# A nanobody against a pilus assembly protein

The target is a pilus assembly transmembrane protein from the Rhizobium/Agrobacterium group.

Target sequence: MTPSFSAKMPRPNAPETIDLEFAVENALAIAEDIDGPDVFVTADGPKIVLSGWLATEEEIDRAGKIAATICGIARVDNQIVRG

Starting nanobody, numbered sequentially along the chain like the target: QVQLQESGGGLVQPGGSLRLSCAASGSIQSSSVFGWYRQAPGKQREPVAISLNPDETDYAEPVKGRFTISRDNAQNKVYLQMNSLKPEDTAVYYCWLFDRETGRLSWGQGTQVTVSS

A model of the two together, with the target as the first chain:
């Protein structure tokens, strides 16, 4: 399955559940040490779930740390797999 | 929820500089996450720069070394200094702010930057 790059923007006029996703997605897309097109960010209630695949464990850990910087480590569920 | 307004855009020649400002209607928390993104006509929006905190900033590859994001919490402003501008930088630039305390995202209506001879 090919991960899709979302062209969809958060809905600024009603961004309650997806505001956190936008912040994390933007941070991961910019991060220079992550080749992030294969990473998906999903808000699940108060948590952020990271899924998809990255080439190295270092990149997976970095993605988790970026998300934790934004929303707190207890709220990050890092399900990214090495691929 | 904070309201944001961008300014400082305009027409500039290649190689020129612009400084974009993003004024907030209320207090900006030091813990807030800031960023800029841009969108050219007919293209997807793309990230430009982010500040996760005062010491941690990052930039999209096309702008690295040319653009600098900064914040002035006392004046409730965020900036994007844009140097060595190229025609491919032509876009509407939007600032955004994520308030970690409220979990709310704010963004402005954009400012046009046009780089042309």
């Amino acid at each position: 399955m090919t991960p899709s790059f979302s062209a969809k923007m958060p809905r600024p006029n009603a961004p309650e559940t997806i505001d956190l996703e936008f912040a994390v997605e933007n941070a991961l897309a910019i991060a220079e040490d992550i080749d992030g097109p294969d990473v998906f960010v999903t808000a699940d209630g108060p948590k952020i779930v990271l899924s998809g695949w990255l080439a190295t464990e270092e990149e997976i850990d970095r993605a988790g740390k970026i998300a934790a910087t934004i929303c707190g480590i207890a709220r990050v569920d890092n399900q990214i797999v090495r691929g | 929820q904070v309201q944001l307004q961008e300014s400082g855009g305009g027409l500039v020649q290649p190689g020129g500089s612009l400084r974009l400002s993003c004024a907030a209607s209320g207090s900006i928390q030091s813990s807030s996450v800031f960023g800029w993104y841009r969108q050219a006509p007919g293209k997807q929006r793309e990230p430009v720069a982010i500040s996760l905190n005062p010491d941690e900033t990052d930039y999209a590859e096309p702008v690295k070394g040319r653009f600098t994001i900064s914040r002035d919490n006392a004046q409730n402003k965020v900036y994007l200094q844009m140097n060595s501008l190229k025609p491919e930088d032509t876009a509407v630039y939007y600032c955004w702010l994520f308030d970690r305390e409220t979990g709310r995202l704010s963004w402005g209506q954009g400012t046009q930057v046009t780089v042309s001879s």

Every structure and binding outcome described here is a computed prediction rather than a measurement.

## CDR2 and CDR3 against the target's helices

It would seem that S30->D, D58->L and G103->S together leave predicted affinity higher than at the start. Binder D58 hydrogen-bonds to the backbone of target E32, but also puts like charges side by side. Leucine trades both for nonpolar packing on target A27 and I30. In CDR3, S103 reaches target E16 and hydrogen-bonds to target R75, while position 30 makes no lasting contact. Either new interaction could contribute, and this variant becomes the running best.

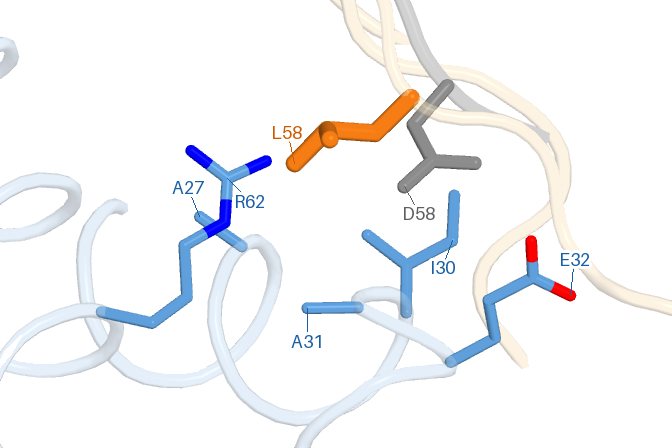
D58->L near target A27, I30, A31, E32 and R62, with the old side chain gray, the new one orange and target residues blue. Throughout, dashed lines are the polar contacts of just the one model drawn; the description keeps to bonds found in a majority of the models.

If the running best is edited by L52->W, Y59->W and R100->T, it is predicted to bind far less strongly. No reliable pose emerges, so only the old contacts can guide us. Binder L52 rests on target T69 and I70, and R100 also meets I70. Tryptophan may be too bulky there, or threonine too short. The changes are dropped.

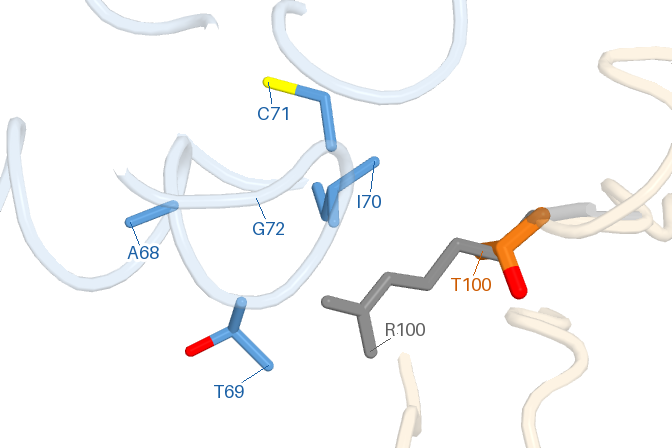
R100->T laid onto the earlier pose, near target T69, I70 and C71.

What S103->R, R104->V and L105->I produce in the model is weaker binding. Binder R103 reaches target P46, but sits beside the positive target R75, where serine had a hydrogen bond. I105 stays on target F22 without leucine's backbone bond to target D19. Repulsion and the lost bonds are plausible costs, and the running best stands.

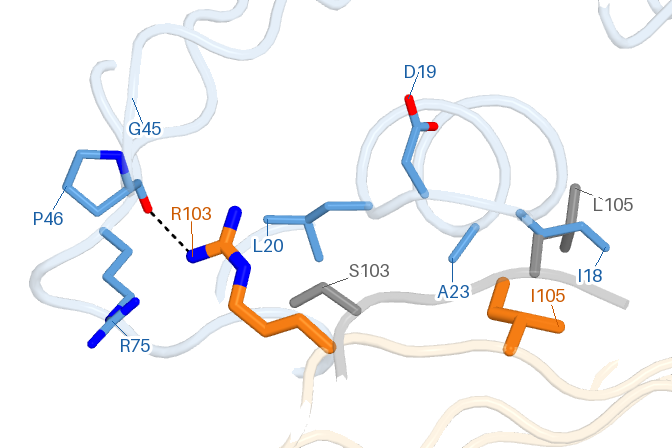
S103->R and L105->I near target D19, P46 and R75.

With V33->T, D99->S and L105->I, the binder's predicted hold tightens greatly. This time binder I105 keeps both the backbone bond to target D19 and the packing on D19 and F22. T33 only grazes target I70, as valine does, and S99 has no stable partner. Elsewhere, binder L52 shifts from target T69 to I66, N53 takes up T69, and L58 reaches target A31. The loops may be settling better, though no single change can take the credit. This is the new running best.

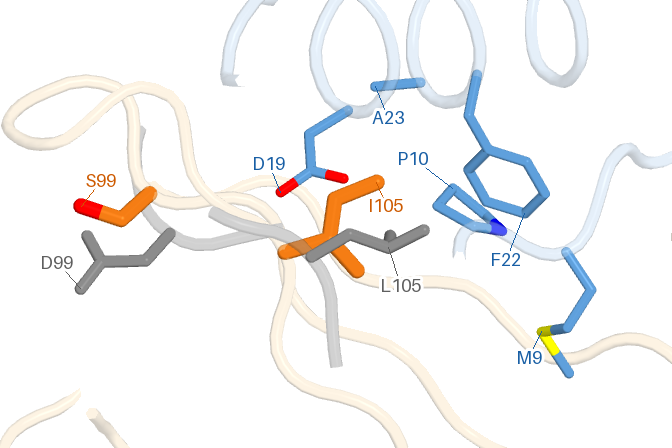
L105->I and D99->S, with target M9, P10, D19, F22 and A23.

## CDR1 and the loops around target I70

Bearing F34->A, the binder is expected to bind with about the same strength. Neither side chain at this CDR1 position touches the target consistently, which fits the result. The running best keeps F34.

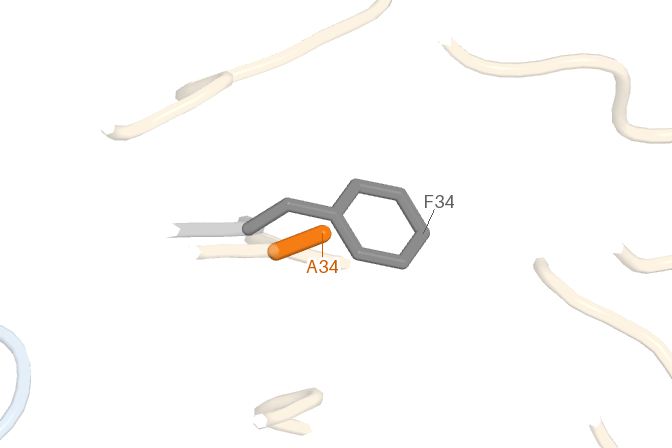
F34->A, with no target residue close enough to draw.

In this binder, T57->S, F98->L and R100->Q together hardly alter predicted binding. Binder F98 spans target L20, A23 and I70, whereas leucine keeps only L20. In the running best, R100 hydrogen-bonds to the backbone of target T69 and I70 and lies against C71; glutamine does none of this. Position 57 stays off the interface. A tie can hide offsetting effects, and the variant is not adopted.

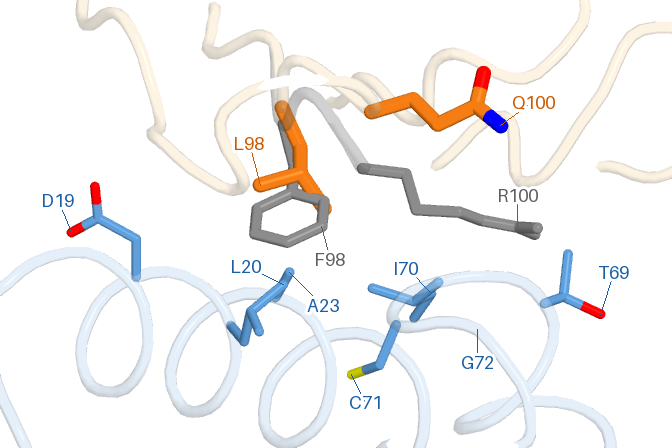
F98->L and R100->Q near target L20, A23, T69, I70 and C71.

I50->L, Y59->S and I105->L appear to leave predicted affinity lower. Binder L50 covers target N26, A27 and I30 just as isoleucine does, and L105 retains the D19 and F22 contacts while adding target P10. Binder W107 leaves target F22, and R100 loses its bond to target I70. Side-chain branching may matter to the fit, but the changed residues' contacts do not explain the decline. None is kept.

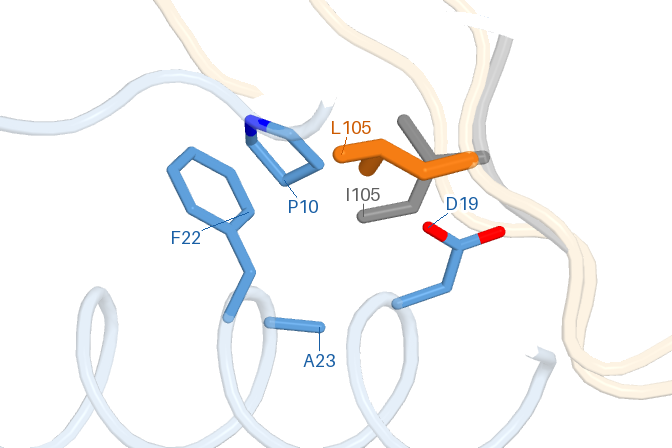
I105->L near target P10, D19, F22 and A23.

Edited by N53->S, T102->G and S103->Y, the binder is predicted to bind less strongly. Binder Y103 keeps the contacts with target E16 and R75 and adds a bond to the backbone of target C71. However, S53 largely withdraws from target T69, and glycine may make CDR3 too flexible. Extra contacts do not guarantee a gain, and the running best is retained.

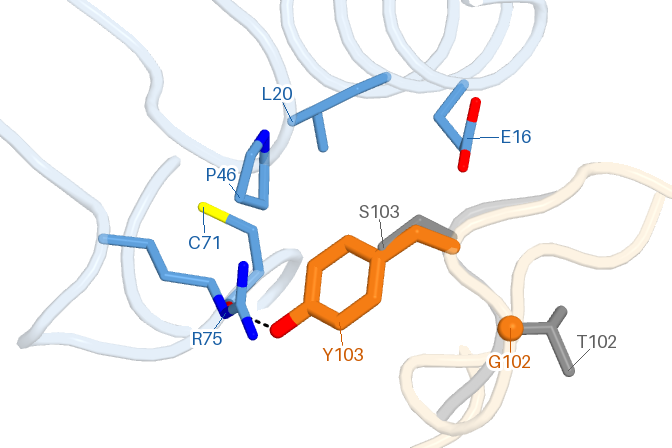
S103->Y and T102->G near target E16, C71 and R75.

The modelled result of N53->Y, L58->N and W96->L is much weaker binding. Of target A27, I30 and A31, binder N58 retains only I30. L96 hardly reaches target F22, where tryptophan covers F22 and A23, and Y53 only brushes target T69. Thinner packing across these helices probably accounts for the loss. The variant is discarded.

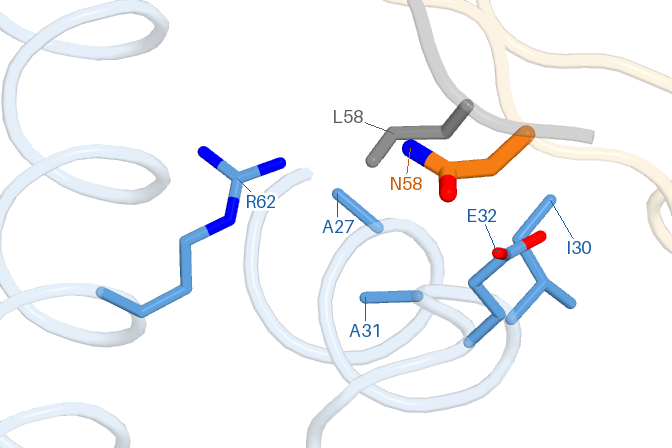
L58->N near target A27, I30 and A31.

With R100->L alone, the predicted hold loosens sharply. Leucine cannot donate arginine's side-chain hydrogen bonds to the backbone of target T69 and I70, and finds no lasting contact instead. Binder N53 also leaves T69. Since the variant with polar Q100 and L98 holds level, the trouble may be a nonpolar side chain here as much as the missing bonds. R100 stays.

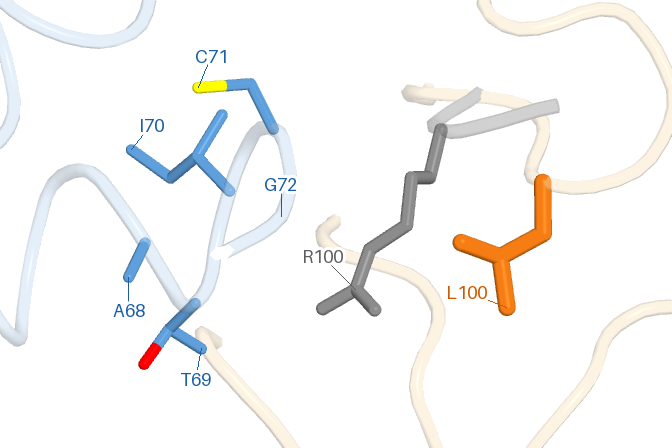
R100->L near target T69, I70 and C71.

Bearing F98->M, R100->S and R104->K, the binder is expected to bind less strongly. Binder M98 preserves the packing on target L20, A23 and I70, but S100 loses touch with the target. R104 forms a salt bridge with target D19 and hydrogen-bonds to the backbone of target A14; lysine keeps neither. Matching the charge may not replace arginine's broad, branched tip. These changes are set aside.

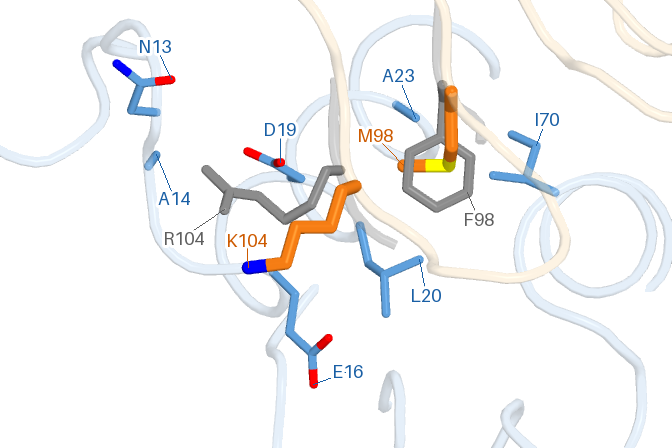
F98->M and R104->K near target A14, E16, D19, L20, A23 and I70.

E56->P, L58->K and R100->M greatly reduce predicted binding, leaving no dependable pose. Proline removes binder E56's salt bridge with target R62, lysine brings charge to the patch around target I30, and methionine lacks R100's hydrogen-bond donors. Any of these could be responsible, and the running best is unchanged.

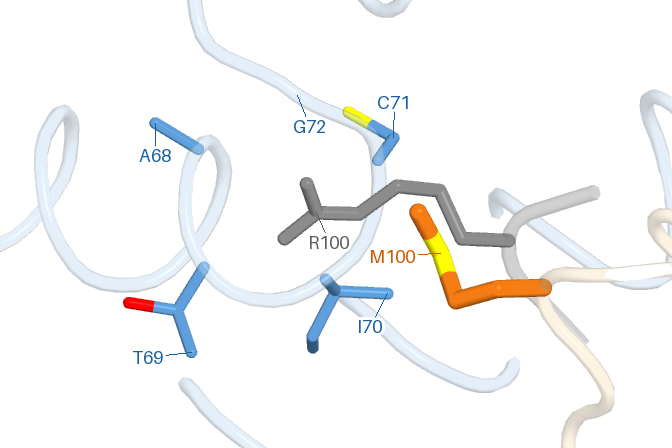
R100->M near target T69, I70 and C71.

## CDR3 beside target E16 and L20

It would seem that T102->I leaves predicted affinity lower. Both side chains merely skim target E16, so the contacts offer no explanation. A polar residue may simply suit this loop position better. Threonine stays.

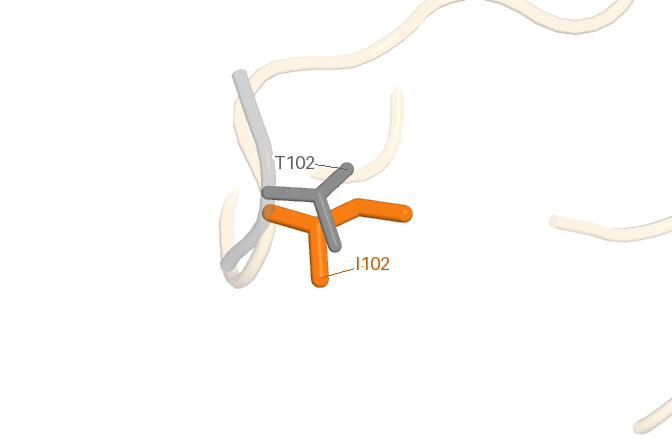
T102->I, with no target residue within drawing range.

If the only change is F98->L, the binder is predicted to bind more strongly. Leucine keeps target L20 and gives up A23 and I70. Binder S103 now also meets L20, and Y37 meets target F22, while R100 loses its contacts with target T69, I70 and C71. The smaller side chain may let its neighbors seat better, and R100's bonds look dispensable in this setting. The earlier tie suggests that T57->S or R100->Q offsets this gain. The variant becomes the running best.

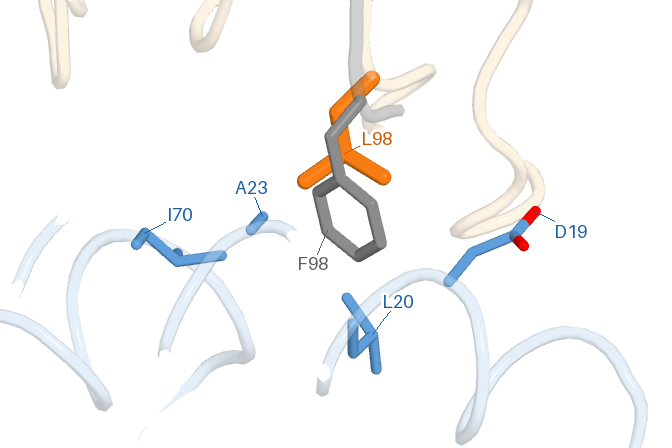
F98->L near target D19, L20, A23 and I70.

## The contacts with target R62, F22 and T69

What E56->R produces is far weaker predicted binding. Binder E56 pairs with target R62, whereas arginine pairs with target D33. Binder N53 and A60 also lose their contacts with target T69 and I30. Salt bridges are apparently not interchangeable: the original may help hold CDR2 in place. E56 is kept.

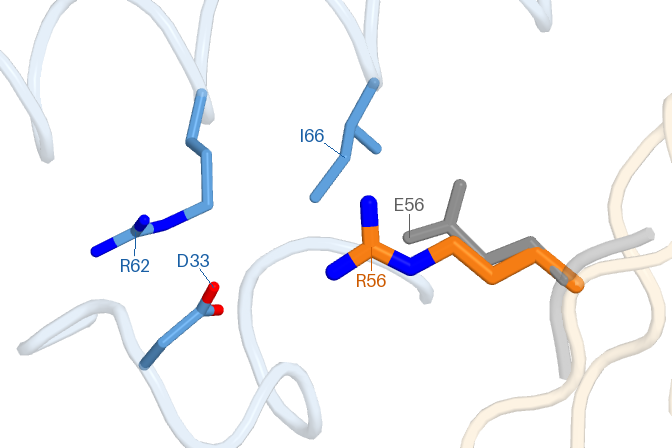
E56->R near target D33, R62 and I66, with the old binder laid onto the new pose.

With Y59->Q, W96->D and T102->V, the modelled hold loosens greatly. The pose shifts, binder D96 scarcely meets target F22, and S103 leaves target E16 and L20. Q59 stays marginal, and V102 has no steady partner. Replacing a broad ring with a small charged group on a nonpolar surface is the likeliest cost. The running best stands.

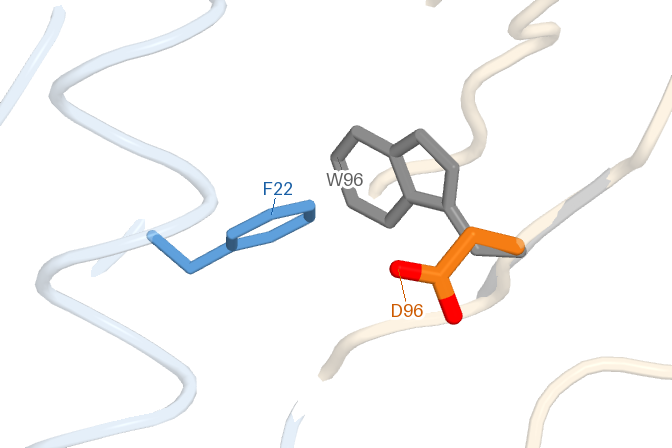
W96->D beside target F22, with the old binder laid onto the new pose.

Bearing L52->W, W96->R and R104->G, the binder is predicted to bind far less strongly, and no trustworthy pose is found. The changes disturb binder L52 on target I66 and I70, W96 on target F22 and A23, and R104's salt bridge with target D19. Both variants with W52 lack a clear pose, which hints at crowding without isolating it. Nothing is carried forward.

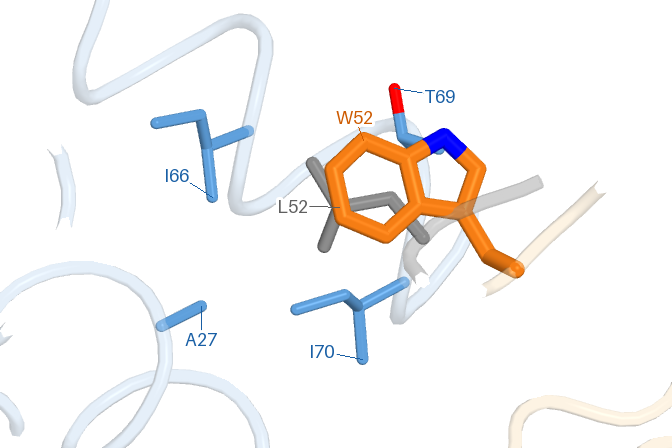
L52->W laid onto the earlier pose, near target A27, I66, T69 and I70.

In this binder, T33->S, L52->I and L98->P sharply reduce predicted binding. The pose moves: binder I52 meets target I66 and T69 instead of I66 and I70, and P98 leaves target L20 for I70. S33 remains peripheral. Proline restricts the backbone and removes its hydrogen-bond donor, so it may distort CDR3. The variant is dropped.

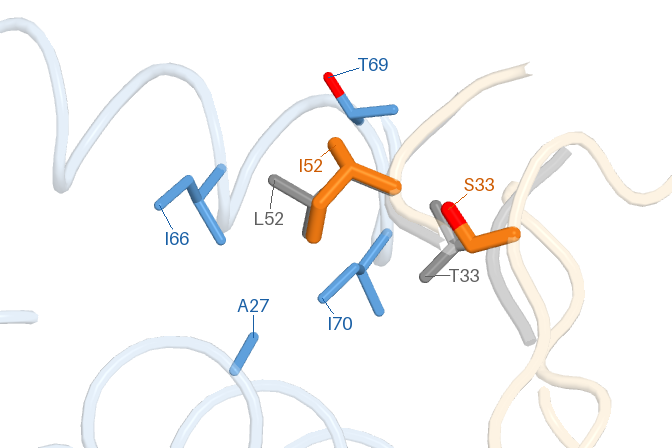
L52->I and T33->S near target I66, T69 and I70, with the old binder laid onto the new pose.

S31->D, N53->D and E101->R seem to leave predicted affinity lower. Binder D53 still rests on target T69, and positions 31 and 101 have no stable contact before or after. Burying a charge against T69 may cost something, but the contacts do not settle the cause. The running best remains.

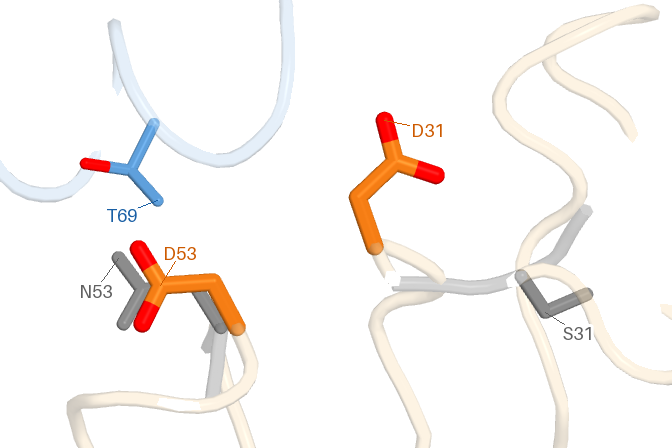
N53->D and S31->D with target T69, the old binder laid onto the new pose.

## The whole interface

The best design overall carries S30->D, V33->T, D58->L, F98->L, D99->S, G103->S and L105->I. It has a confidently modelled interface and is predicted to bind far more strongly than the start.

Final sequence: QVQLQESGGGLVQPGGSLRLSCAASGSIQDSSTFGWYRQAPGKQREPVAISLNPDETLYAEPVKGRFTISRDNAQNKVYLQMNSLKPEDTAVYYCWLLSRETSRISWGQGTQVTVSS

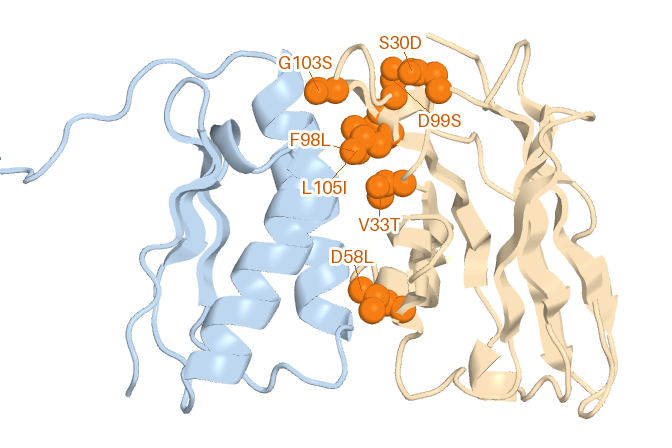
The final complex, with the target pale blue, the binder pale orange and the side chains that differ from the start as orange spheres.

The predictions favor nonpolar coverage of the target's helices. Binder I50 and L58, helped by P47 and A60, cover the patch around target A27 and I30, while L52 fits against target I66 and I70. The large ring of W96 lies on target F22 and A23, with Y37, I105 and W107 also meeting F22. At binder position 98, leucine on target L20 does better than phenylalanine, one of the few preferences tested alone.

Around this core, the predictions favor complementary charges: binder E56 for target R62, K64 for target E32 and R104 for target D19. The backbone of I105 also bonds to D19. Modest polar side chains appear to suit binder positions 53, 102 and 103, and R100 is worth keeping even without a steady contact in the final model.

The single changes to avoid are charge reversal at binder position 56, leucine at 100 and isoleucine at 102. Combined variants also argue, less directly, against bulk at 52, polar or charged residues at 58, replacing W96, proline at 98 and a positive charge at 103 beside target R75.